# Nanobody design against the head closure knob

## The starting design and its pose

The target is the head closure knob, and the sequence used may be a single domain of it: MYKDKVTIKRSQIVLLEDGSDKYNLAEIYVDIPCKLSQNNRSILSDKNDRATSISEDYILTLSPNYELKPNDVAIITTNLNQKLILDIIKPFKYPTHMEVSVRKKSDA

The starting binder is a 114-residue nanobody: QVQLVESGGGLVQAGGSLRLSCAASGSIGYILMMGWYRQAPGKQRELVAAILDNGDLKYADSVKGRFTLSRDNAKNTVYLQMNSLKPEDTAVYYCNVDSADNYWGQGTQVTVSS

Backbone model:
């Protein structure tokens, strides 16, 4: 059951009739049901073959009916009211759900 | 709990300059974008200038070369230097901080005469 919520923001450039551009960071979806889980893939990486990212990657699971794109921003509110801000890396759709690789944004 | 305090608006003659500032108070968290929007009477609110979390600057075409956005990270403060002001720059200017929540200032009036 999806007990977490996610809001998806996306950078948009809208071309106006006068030829100018308008930039917007738009809320594409607001508070849609999801599940956030920690990705254990980096723990399983082989030490001899590949450098791998350190673990703060996550998997976001939600309905396959939504269209998420790489570089969208996901704002998660967990069922414990914790908020996380994540970059959408790679969505992958299955017939009954979508799994999305996401990465936590870090302070610069 | 987060408050945005705007200052620097007012009345100025065409060709003049103003500097807007916006200071964020409270705990904001990770900032995705911060900057300024404006809304003139009878028009929709439009982005004027913003700085993104990757450092990219975005400006409306109508203000490029005249307006400069800068950020003081130590104070969570953003500044908009507005030079060569024109009557069409007359609007209410709103500070915006886009984070896990989207925060807006109350707006400051900029009026450019003749």
């Amino acid at each position: 059951m999806y007990k977490d919520k996610v809001t998806i923001k996306r950078s948009q450039i809208v071309l106006l009739e006068d030829g100018s551009d308008k930039y917007n960071l738009a809320e594409i979806y607001v508070d849609i049901p999801c599940k956030l889980s920690q990705n254990n893939r980096s723990i399983l990486s082989d030490k001899n073959d590949r450098a791998t990212s350190i673990s703060e990657d996550y998997i976001l699971t939600l309905s396959p009916n939504y269209e998420l794109k790489p570089n969208d921003v996901a704002i998660i509110t967990t069922n414990l009211n914790q908020k996380l801000i994540l970059d959408i890396i790679k969505p992958f759709k299955y017939p009954t759900h979508m799994e999305v690789s996401v990465r936590k944004k870090s302070d610069a | 709990q987060v408050q945005l305090v705007e200052s620097g608006g007012g009345l100025v003659q065409a060709g003049g300059s103003l500097r807007l500032s916006c200071a964020a108070s409270g705990s904001i968290g990770y900032i995705l974008m911060m900057g300024w929007y404006r809304q003139a009477p009878g028009k929709q609110r439009e982005l004027v200038a913003a700085i993104l979390d990757n450092g990219d600057l975005k400006y409306a075409d109508s203000v490029k070369g005249r307006f400069t956005l800068s950020r003081d990270n130590a104070k969570n403060t953003v500044y908009l230097q507005m030079n060569s002001l024109k009557p069409e720059d007359t609007a209410v200017y709103y500070c915006n901080v886009d984070s896990a929540d989207n925060y807006w200032g109350q707006g400051t009036q900029v009026t450019v005469s003749s």

Residues are numbered sequentially along each chain, without an antibody numbering scheme. All structures and binding outcomes here are predictions, with no affinity measurements behind them.

In CDR1, Tyr30 lies against the target's Ile85 and its Lys105 to Asp107 stretch, Leu32 touches Val73, Ile85 and Lys105, and Met33 touches Tyr23 and Leu25. The binder's framework Leu47 and CDR2 residues Leu52 and Lys58 also gather around Tyr23, while its Asp53 forms a salt bridge with Lys105. In CDR3, Asp98 and Asp101 pair with the target's Lys9 and Lys83, the Ser99 backbone hydrogen-bonds to Lys9, and Ala100 rests on Ile85.

Each trial applies binder substitutions to the baseline, the best design up to that point.

## Charged and aromatic contacts across the CDRs

Trial 1 makes Asp98Trp in CDR3, and the result is a large predicted loss. Asp98 sits against the target's Lys9 and Leu25 and forms a salt bridge with the lysine. With tryptophan, no reliable pose emerges. Removing the charge pair and adding a bulky ring could each contribute.

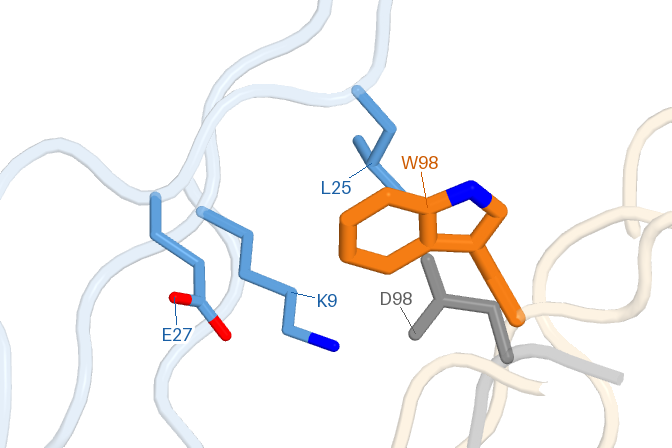
Asp98Trp near the target's Lys9, Leu25 and Glu27, with the old side chain gray, the new one orange and target residues blue. Here and below, any dashes link polar atoms that lie close in one sampled model; the description keeps to bonds found in a majority of the models.

In trial 2, Tyr30Glu in CDR1 is predicted to impair binding severely. The tyrosine covers the target's Ile85, Lys105, Ser106 and Asp107, whereas the glutamate variant cannot be placed with confidence. Although Lys105 might seem a good partner, the target's Asp87 and Asp107 are nearby and may repel an acid.

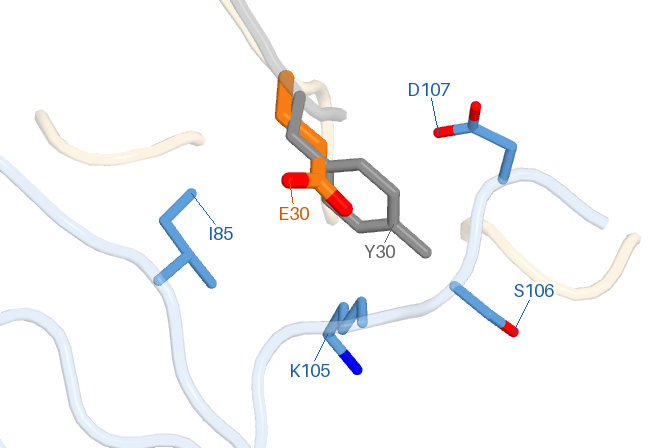
Tyr30Glu beside the target's Ile85, Lys105, Ser106 and Asp107.

Trial 3, Lys58Glu in CDR2, scores below the baseline. Both side chains lie against the target's Tyr23, so the contacts do not explain the drop. A positive charge may simply suit this aromatic ring and its surroundings better.

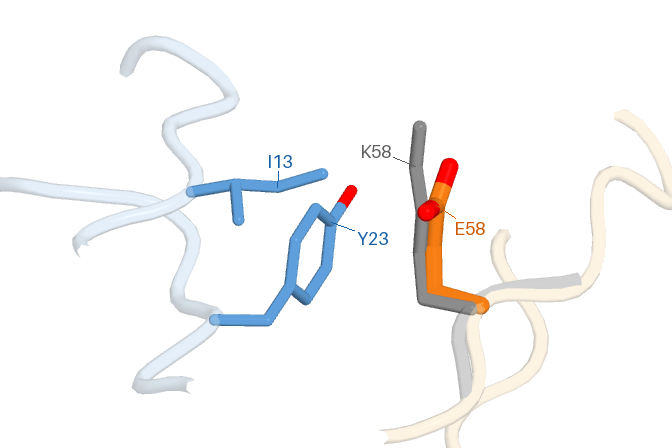
Lys58Glu near the target's Ile13 and Tyr23, with the old binder overlaid on the new pose.

## The CDR3 tip and its CDR1 neighbours

Trial 4 combines Tyr30Arg, Ser99Gly and Ala100Ile, giving a poorer predicted binder. Arg30 forms a salt bridge with the target's Asp87 and still touches Ile85 and Lys105, but leaves Ser106 and Asp107 and brings its charge close to that of Lys105. Gly99 keeps the backbone bond to Lys9, and Ile100 reaches Lys83 as well as Ile85. The binder's Leu32 loses Ile85 and Lys105. No single substitution can be blamed.

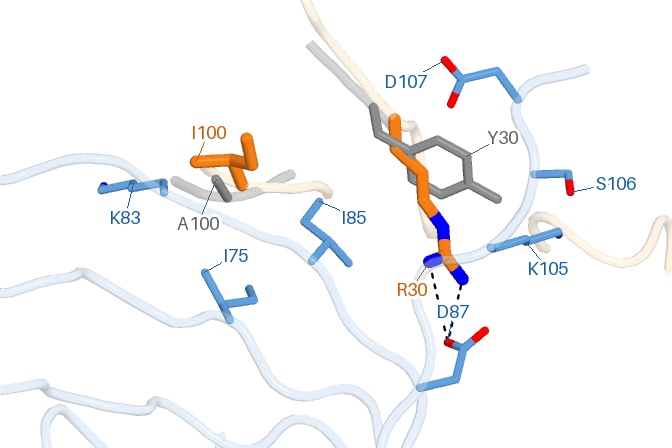
Tyr30Arg and Ala100Ile among the target's Lys83, Ile85, Asp87 and Lys105.

Lys58Arg, Ser99Ile and Ala100Gly together, in trial 5, bring a predicted gain. The pose shifts, and the backbone hydrogen bond to the target's Lys9 passes from residue 99 to Gly100, while Ile99 only grazes Ile85. Residue 58 moves from the target's Tyr23 to Asn24, Leu52 also leaves Tyr23, and the binder's Gln44 meets the target's Leu16. Glycine's flexibility may help the loop present its backbone to the lysine, but the credit is shared. This design becomes the baseline.

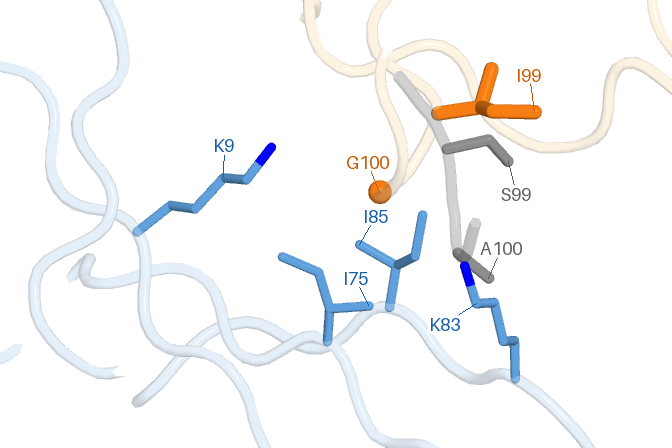
Ala100Gly and Ser99Ile near the target's Lys9, Ile75, Lys83 and Ile85.

Trial 6 introduces Ile31Tyr, Met33Arg and Arg58Lys and scores far below that baseline. Beforehand, Ile31 has no lasting target contact, Met33 brushes the target's Asn24 and Leu25, and Arg58 rests on Asn24. Afterwards there is no dependable pose. A charge at 33, beside the nonpolar Leu25, is a plausible but untested cause.

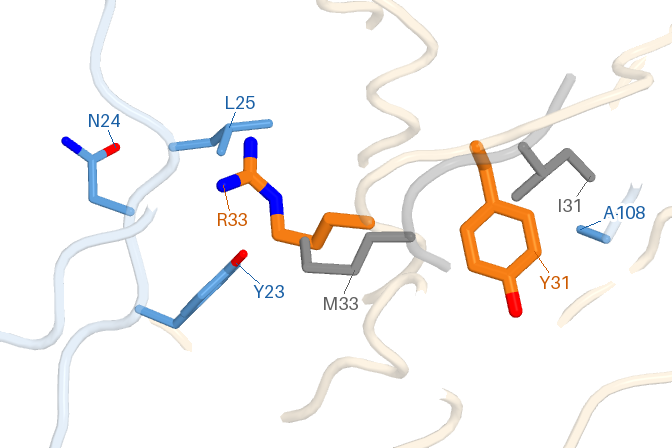
Met33Arg and Ile31Tyr with the target's Tyr23, Asn24, Leu25 and Ala108.

With Gly100Arg alone, trial 7 is predicted to bind much more weakly. Gly100 offers its backbone to the target's Lys9, and the arginine variant finds no settled pose. A long positive side chain probably fits badly so close to the target's Lys9 and Lys83.

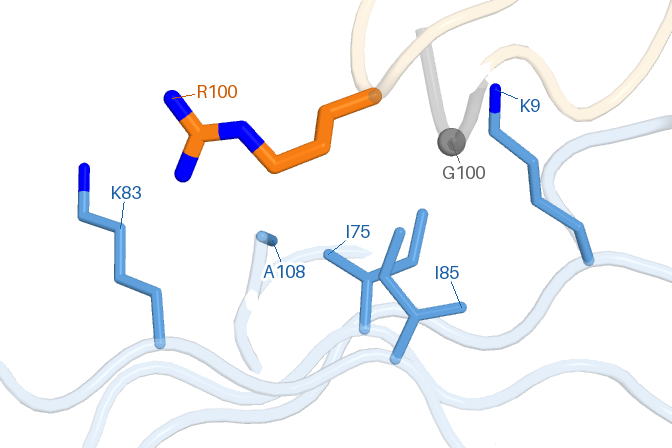
Gly100Arg near the target's Lys9, Ile75, Lys83 and Ile85.

Trial 8 makes Tyr30Phe, Leu32Arg and Gly100Glu, for a large predicted loss. In the baseline, Tyr30 touches the target's Lys105 and Ser106, Leu32 nestles among Leu25, Val73, Ile85 and Lys105, and Gly100 bonds to Lys9. The variant has no trustworthy pose. Putting arginine into the largely hydrophobic site of Leu32 looks costly, though the effects cannot be separated.

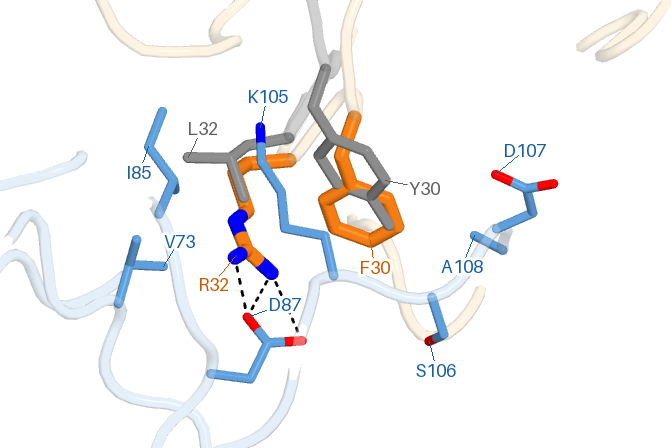
Leu32Arg and Tyr30Phe beside the target's Val73, Ile85, Lys105 and Ser106.

## Side chains facing Tyr23, Ile85 and Lys9

Arg58Met, in trial 9, is predicted to impair binding. Methionine lies on the target's Tyr23 where arginine touched Asn24, and the binder's Gln44 loses the target's Leu16. As with glutamate, touching Tyr23 is not enough, which again suggests that positive charge helps at 58.

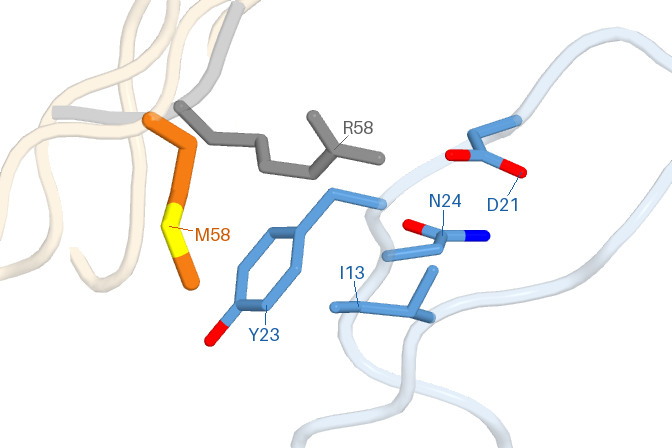
Arg58Met with the target's Ile13, Asp21, Tyr23 and Asn24.

Trial 10, Leu32Trp, yields a far poorer predicted binder. Leucine fits among the target's Leu25, Val73, Ile85 and Lys105, but with tryptophan the complex is no longer confidently modelled. Both residues are hydrophobic, so the site probably lacks room for the double ring.

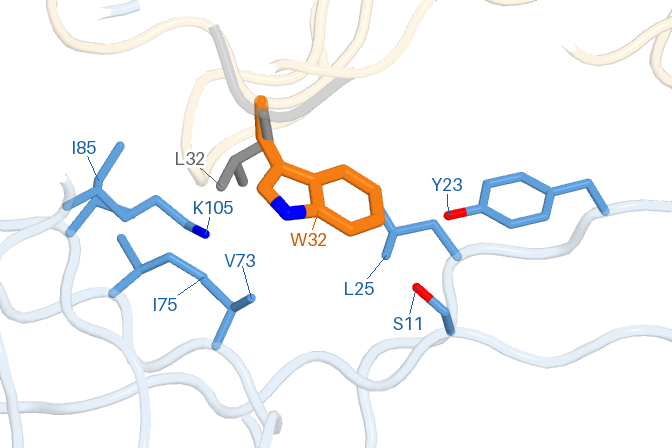
Leu32Trp among the target's Leu25, Val73, Ile85 and Lys105.

In trial 11, Gly100Tyr scores far below the baseline. The well-defined pose, with its backbone bond to the target's Lys9, gives way to an uncertain one. Neutral tyrosine fares like arginine, which points to bulk or lost flexibility as a problem in this form of the loop.

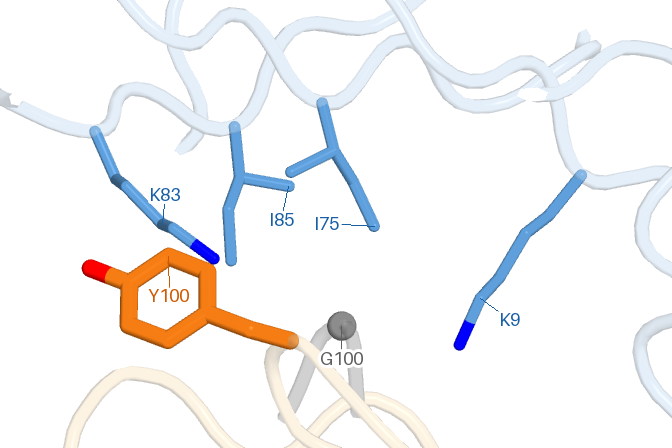
Gly100Tyr near the target's Lys9, Ile75, Lys83 and Ile85.

Tyr30Asp, trial 12, is predicted to bind far more weakly. Tyrosine lies along the target's Lys105 and Ser106, and aspartate leaves no credible pose. Like glutamate, it likely gives up a broad contact surface while adding negative charge near the target's aspartates.

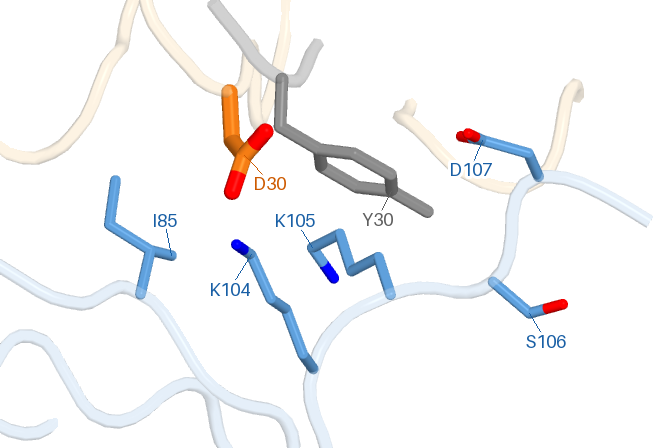
Tyr30Asp beside the target's Ile85 and its Lys104 to Asp107 stretch.

Trial 13 pairs Ile99Gly with Gly100Ala, and the outcome is a predicted loss. The pose shifts to resemble the starting one: Gly99 takes over the backbone bond to the target's Lys9, and Ala100 rests on Ile85. The binder's Tyr30 regains Ile85, Met33 and Leu52 regain Tyr23, and Gln44 leaves Leu16. Since the restored contacts do not compensate, the Ile99 and Gly100 pair seems valuable in itself.

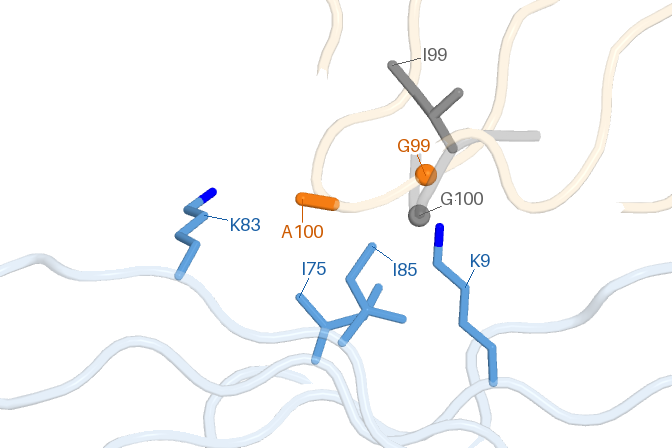
Gly100Ala and Ile99Gly near the target's Lys9, Ile75, Lys83 and Ile85.

## CDR2 and CDR1 at Tyr23 and Lys105

Trial 14 makes Leu52Ile in CDR2, which is predicted to improve binding. Leucine only skims the target's Ser11 and Asn24, whereas isoleucine sits against Tyr23. The pose shifts, bringing the binder's Met33 and Arg58 onto Tyr23 and its Asp61 onto Ser20, while Leu32 leaves Leu25 and Gln44 leaves Leu16. Branching nearer the backbone may let isoleucine fit the ring more snugly. Ile52 joins the baseline.

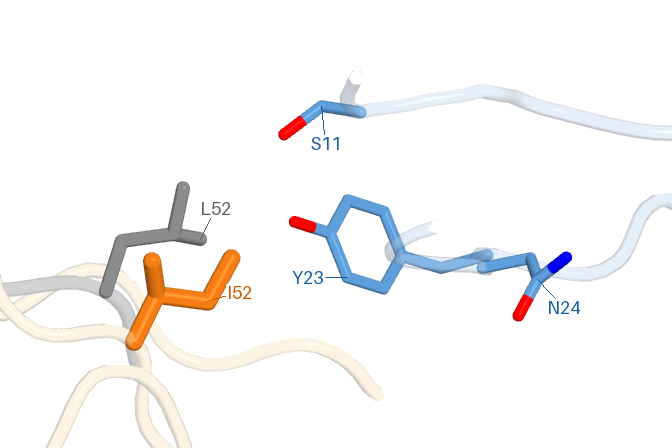
Leu52Ile with the target's Ser11, Tyr23 and Asn24.

Tyr30Met, in trial 15, scores below the new baseline. Methionine touches the same target residues as tyrosine: Ile85, Lys105, Ser106 and Asp107. The binder's Asp53 lies closer against Lys105, and Leu32 loses Ile85. These small differences do not clearly explain the drop, though a flexible neutral chain may cover the surface less well than a ring.

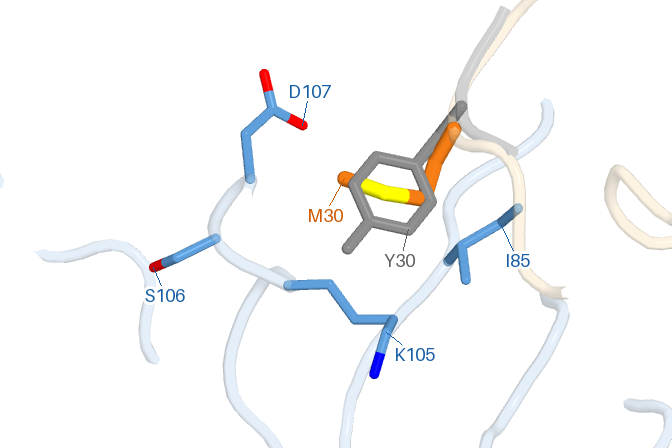
Tyr30Met beside the target's Ile85, Lys105, Ser106 and Asp107.

Trial 16 combines Asp53Ser and Arg58Trp, with a large predicted loss. Ser53 hardly reaches the target's Lys105, so that salt bridge is gone. Trp58 keeps Tyr23 and adds Lys22, while the binder's Leu32 trades Ile85 for Leu25. The extra aromatic contact apparently cannot offset the removed charges, although the share of each substitution is unknown.

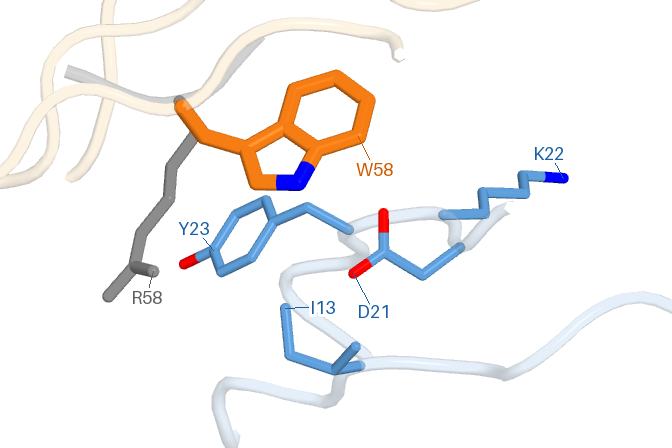
Arg58Trp with the target's Ile13, Asp21, Lys22 and Tyr23.

Ile52Val with Arg58Asn, trial 17, is a much poorer predicted binder. The shorter valine makes only glancing contact with the target's Tyr23, while Asn58 stays on the ring without a charge. The binder's Leu47 loses Tyr23, Asp61 loses a hydrogen bond to the backbone of the target's Asp21, and Leu32 gains Leu25. Together, the smaller side chains seem to loosen the cluster around Tyr23.

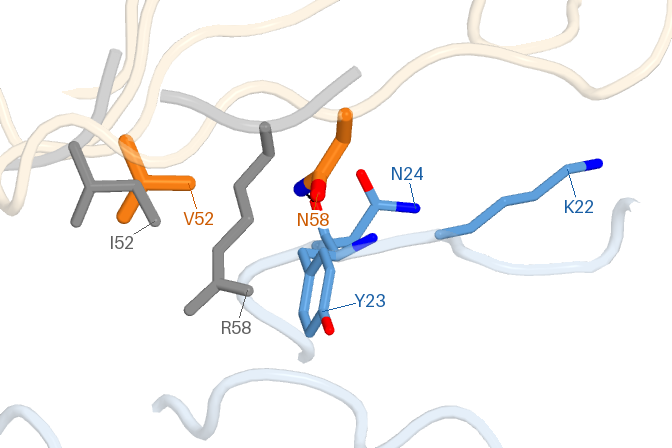
Arg58Asn and Ile52Val near the target's Lys22, Tyr23 and Asn24.

In trial 18, Tyr30Arg and Arg58Lys are predicted to bind more tightly as a pair. Arg30 gives up the target's Ser106 and Asp107, keeps Ile85 and Lys105, and forms a salt bridge with Asp87. Lys58 stays on Tyr23. The binder's Asp53 gains a backbone hydrogen bond to Lys105, and Leu32 loses Ile85 and Lys105. Arg30 now lies near the like-charged Lys105, as Asp53 does near Asp87, but each also has an oppositely charged partner.

That network may account for the gain, though neither substitution is tested alone. Arg30 makes the same contacts in trial 4, so that loss may reflect its different CDR3 and residue 52. Both substitutions are carried forward.

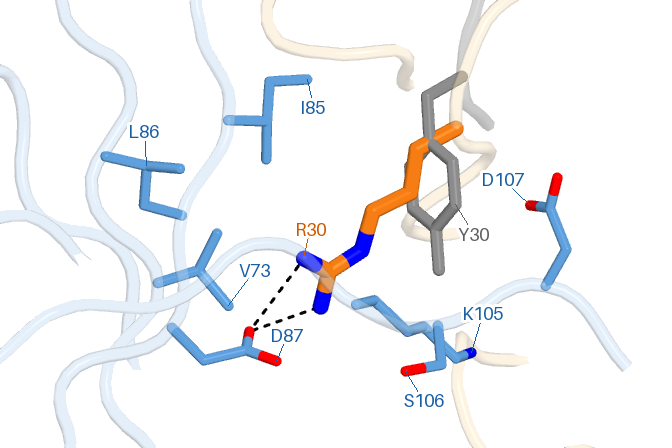
Tyr30Arg among the target's Ile85, Asp87, Lys105 and Asp107.

Trial 19, Ile52Arg, is predicted to impair binding severely. Arginine leaves the target's Tyr23, lies against Leu25 and hydrogen-bonds to Ser11 and the Asn71 backbone. The pose shifts: the binder's Met33 reaches Asn24, Asp61 leaves Ser20, and Asp53 moves away from Asp87 and loses its salt bridge with Lys105. The new hydrogen bonds seem a poor trade for that bridge and the nonpolar fit on Tyr23.

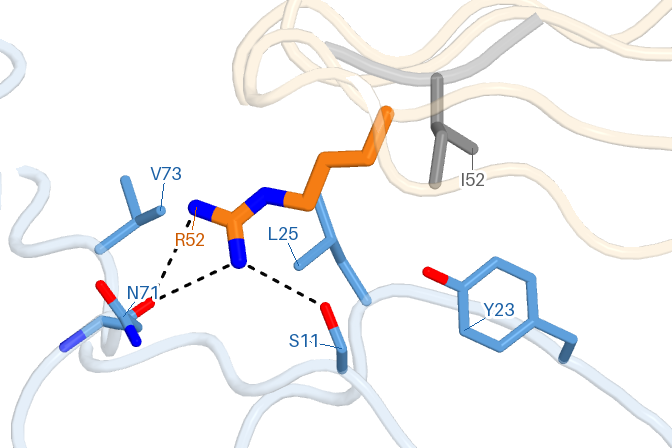
Ile52Arg with the target's Ser11, Tyr23, Leu25 and Asn71.

## The resulting interface

The best design overall comes from trial 18: QVQLVESGGGLVQAGGSLRLSCAASGSIGRILMMGWYRQAPGKQRELVAAIIDNGDLKYADSVKGRFTLSRDNAKNTVYLQMNSLKPEDTAVYYCNVDIGDNYWGQGTQVTVSS

It differs from the start by Tyr30Arg, Leu52Ile, Ser99Ile and Ala100Gly, with position 58 back at lysine. It is a far better predicted binder than the starting design, and its interface is modelled with confidence.

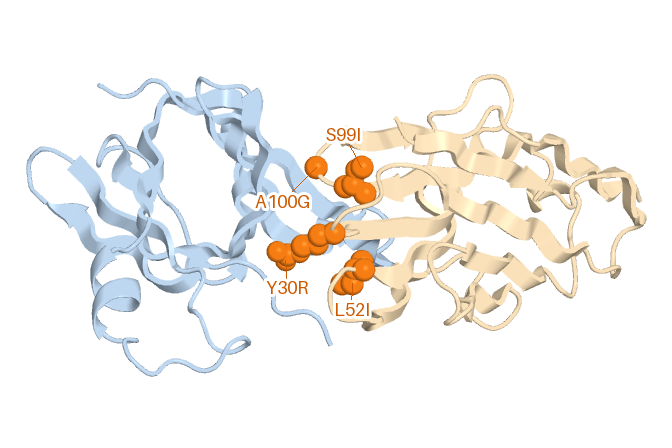
The whole final complex, with the target pale blue, the binder pale orange and side chains that differ from the start as orange spheres.

## What the target wants from a binder

The predictions favor a hydrophobic core of moderate size, ringed by matched charges. Around the target's Tyr23, that means Met33, Leu47 and Ile52, with lysine or arginine at 58. Against the target's Val73, it means keeping Leu32.

At the edges, the best model pairs the binder's Arg30 with Asp87, Asp53 with Lys105, Asp98 with Lys9 and Asp101 with Lys83, though Asp101 is never varied. The CDR3 tip does best with Ile99 followed by Gly100, whose backbone bonds to Lys9.

The predictions argue against acids at 30, tryptophan at 32 or 98, arginine at 52, loss of positive charge at 58 and bulky residues at 100. They favor added contacts only where the cluster around Tyr23 and the salt bridges stay intact.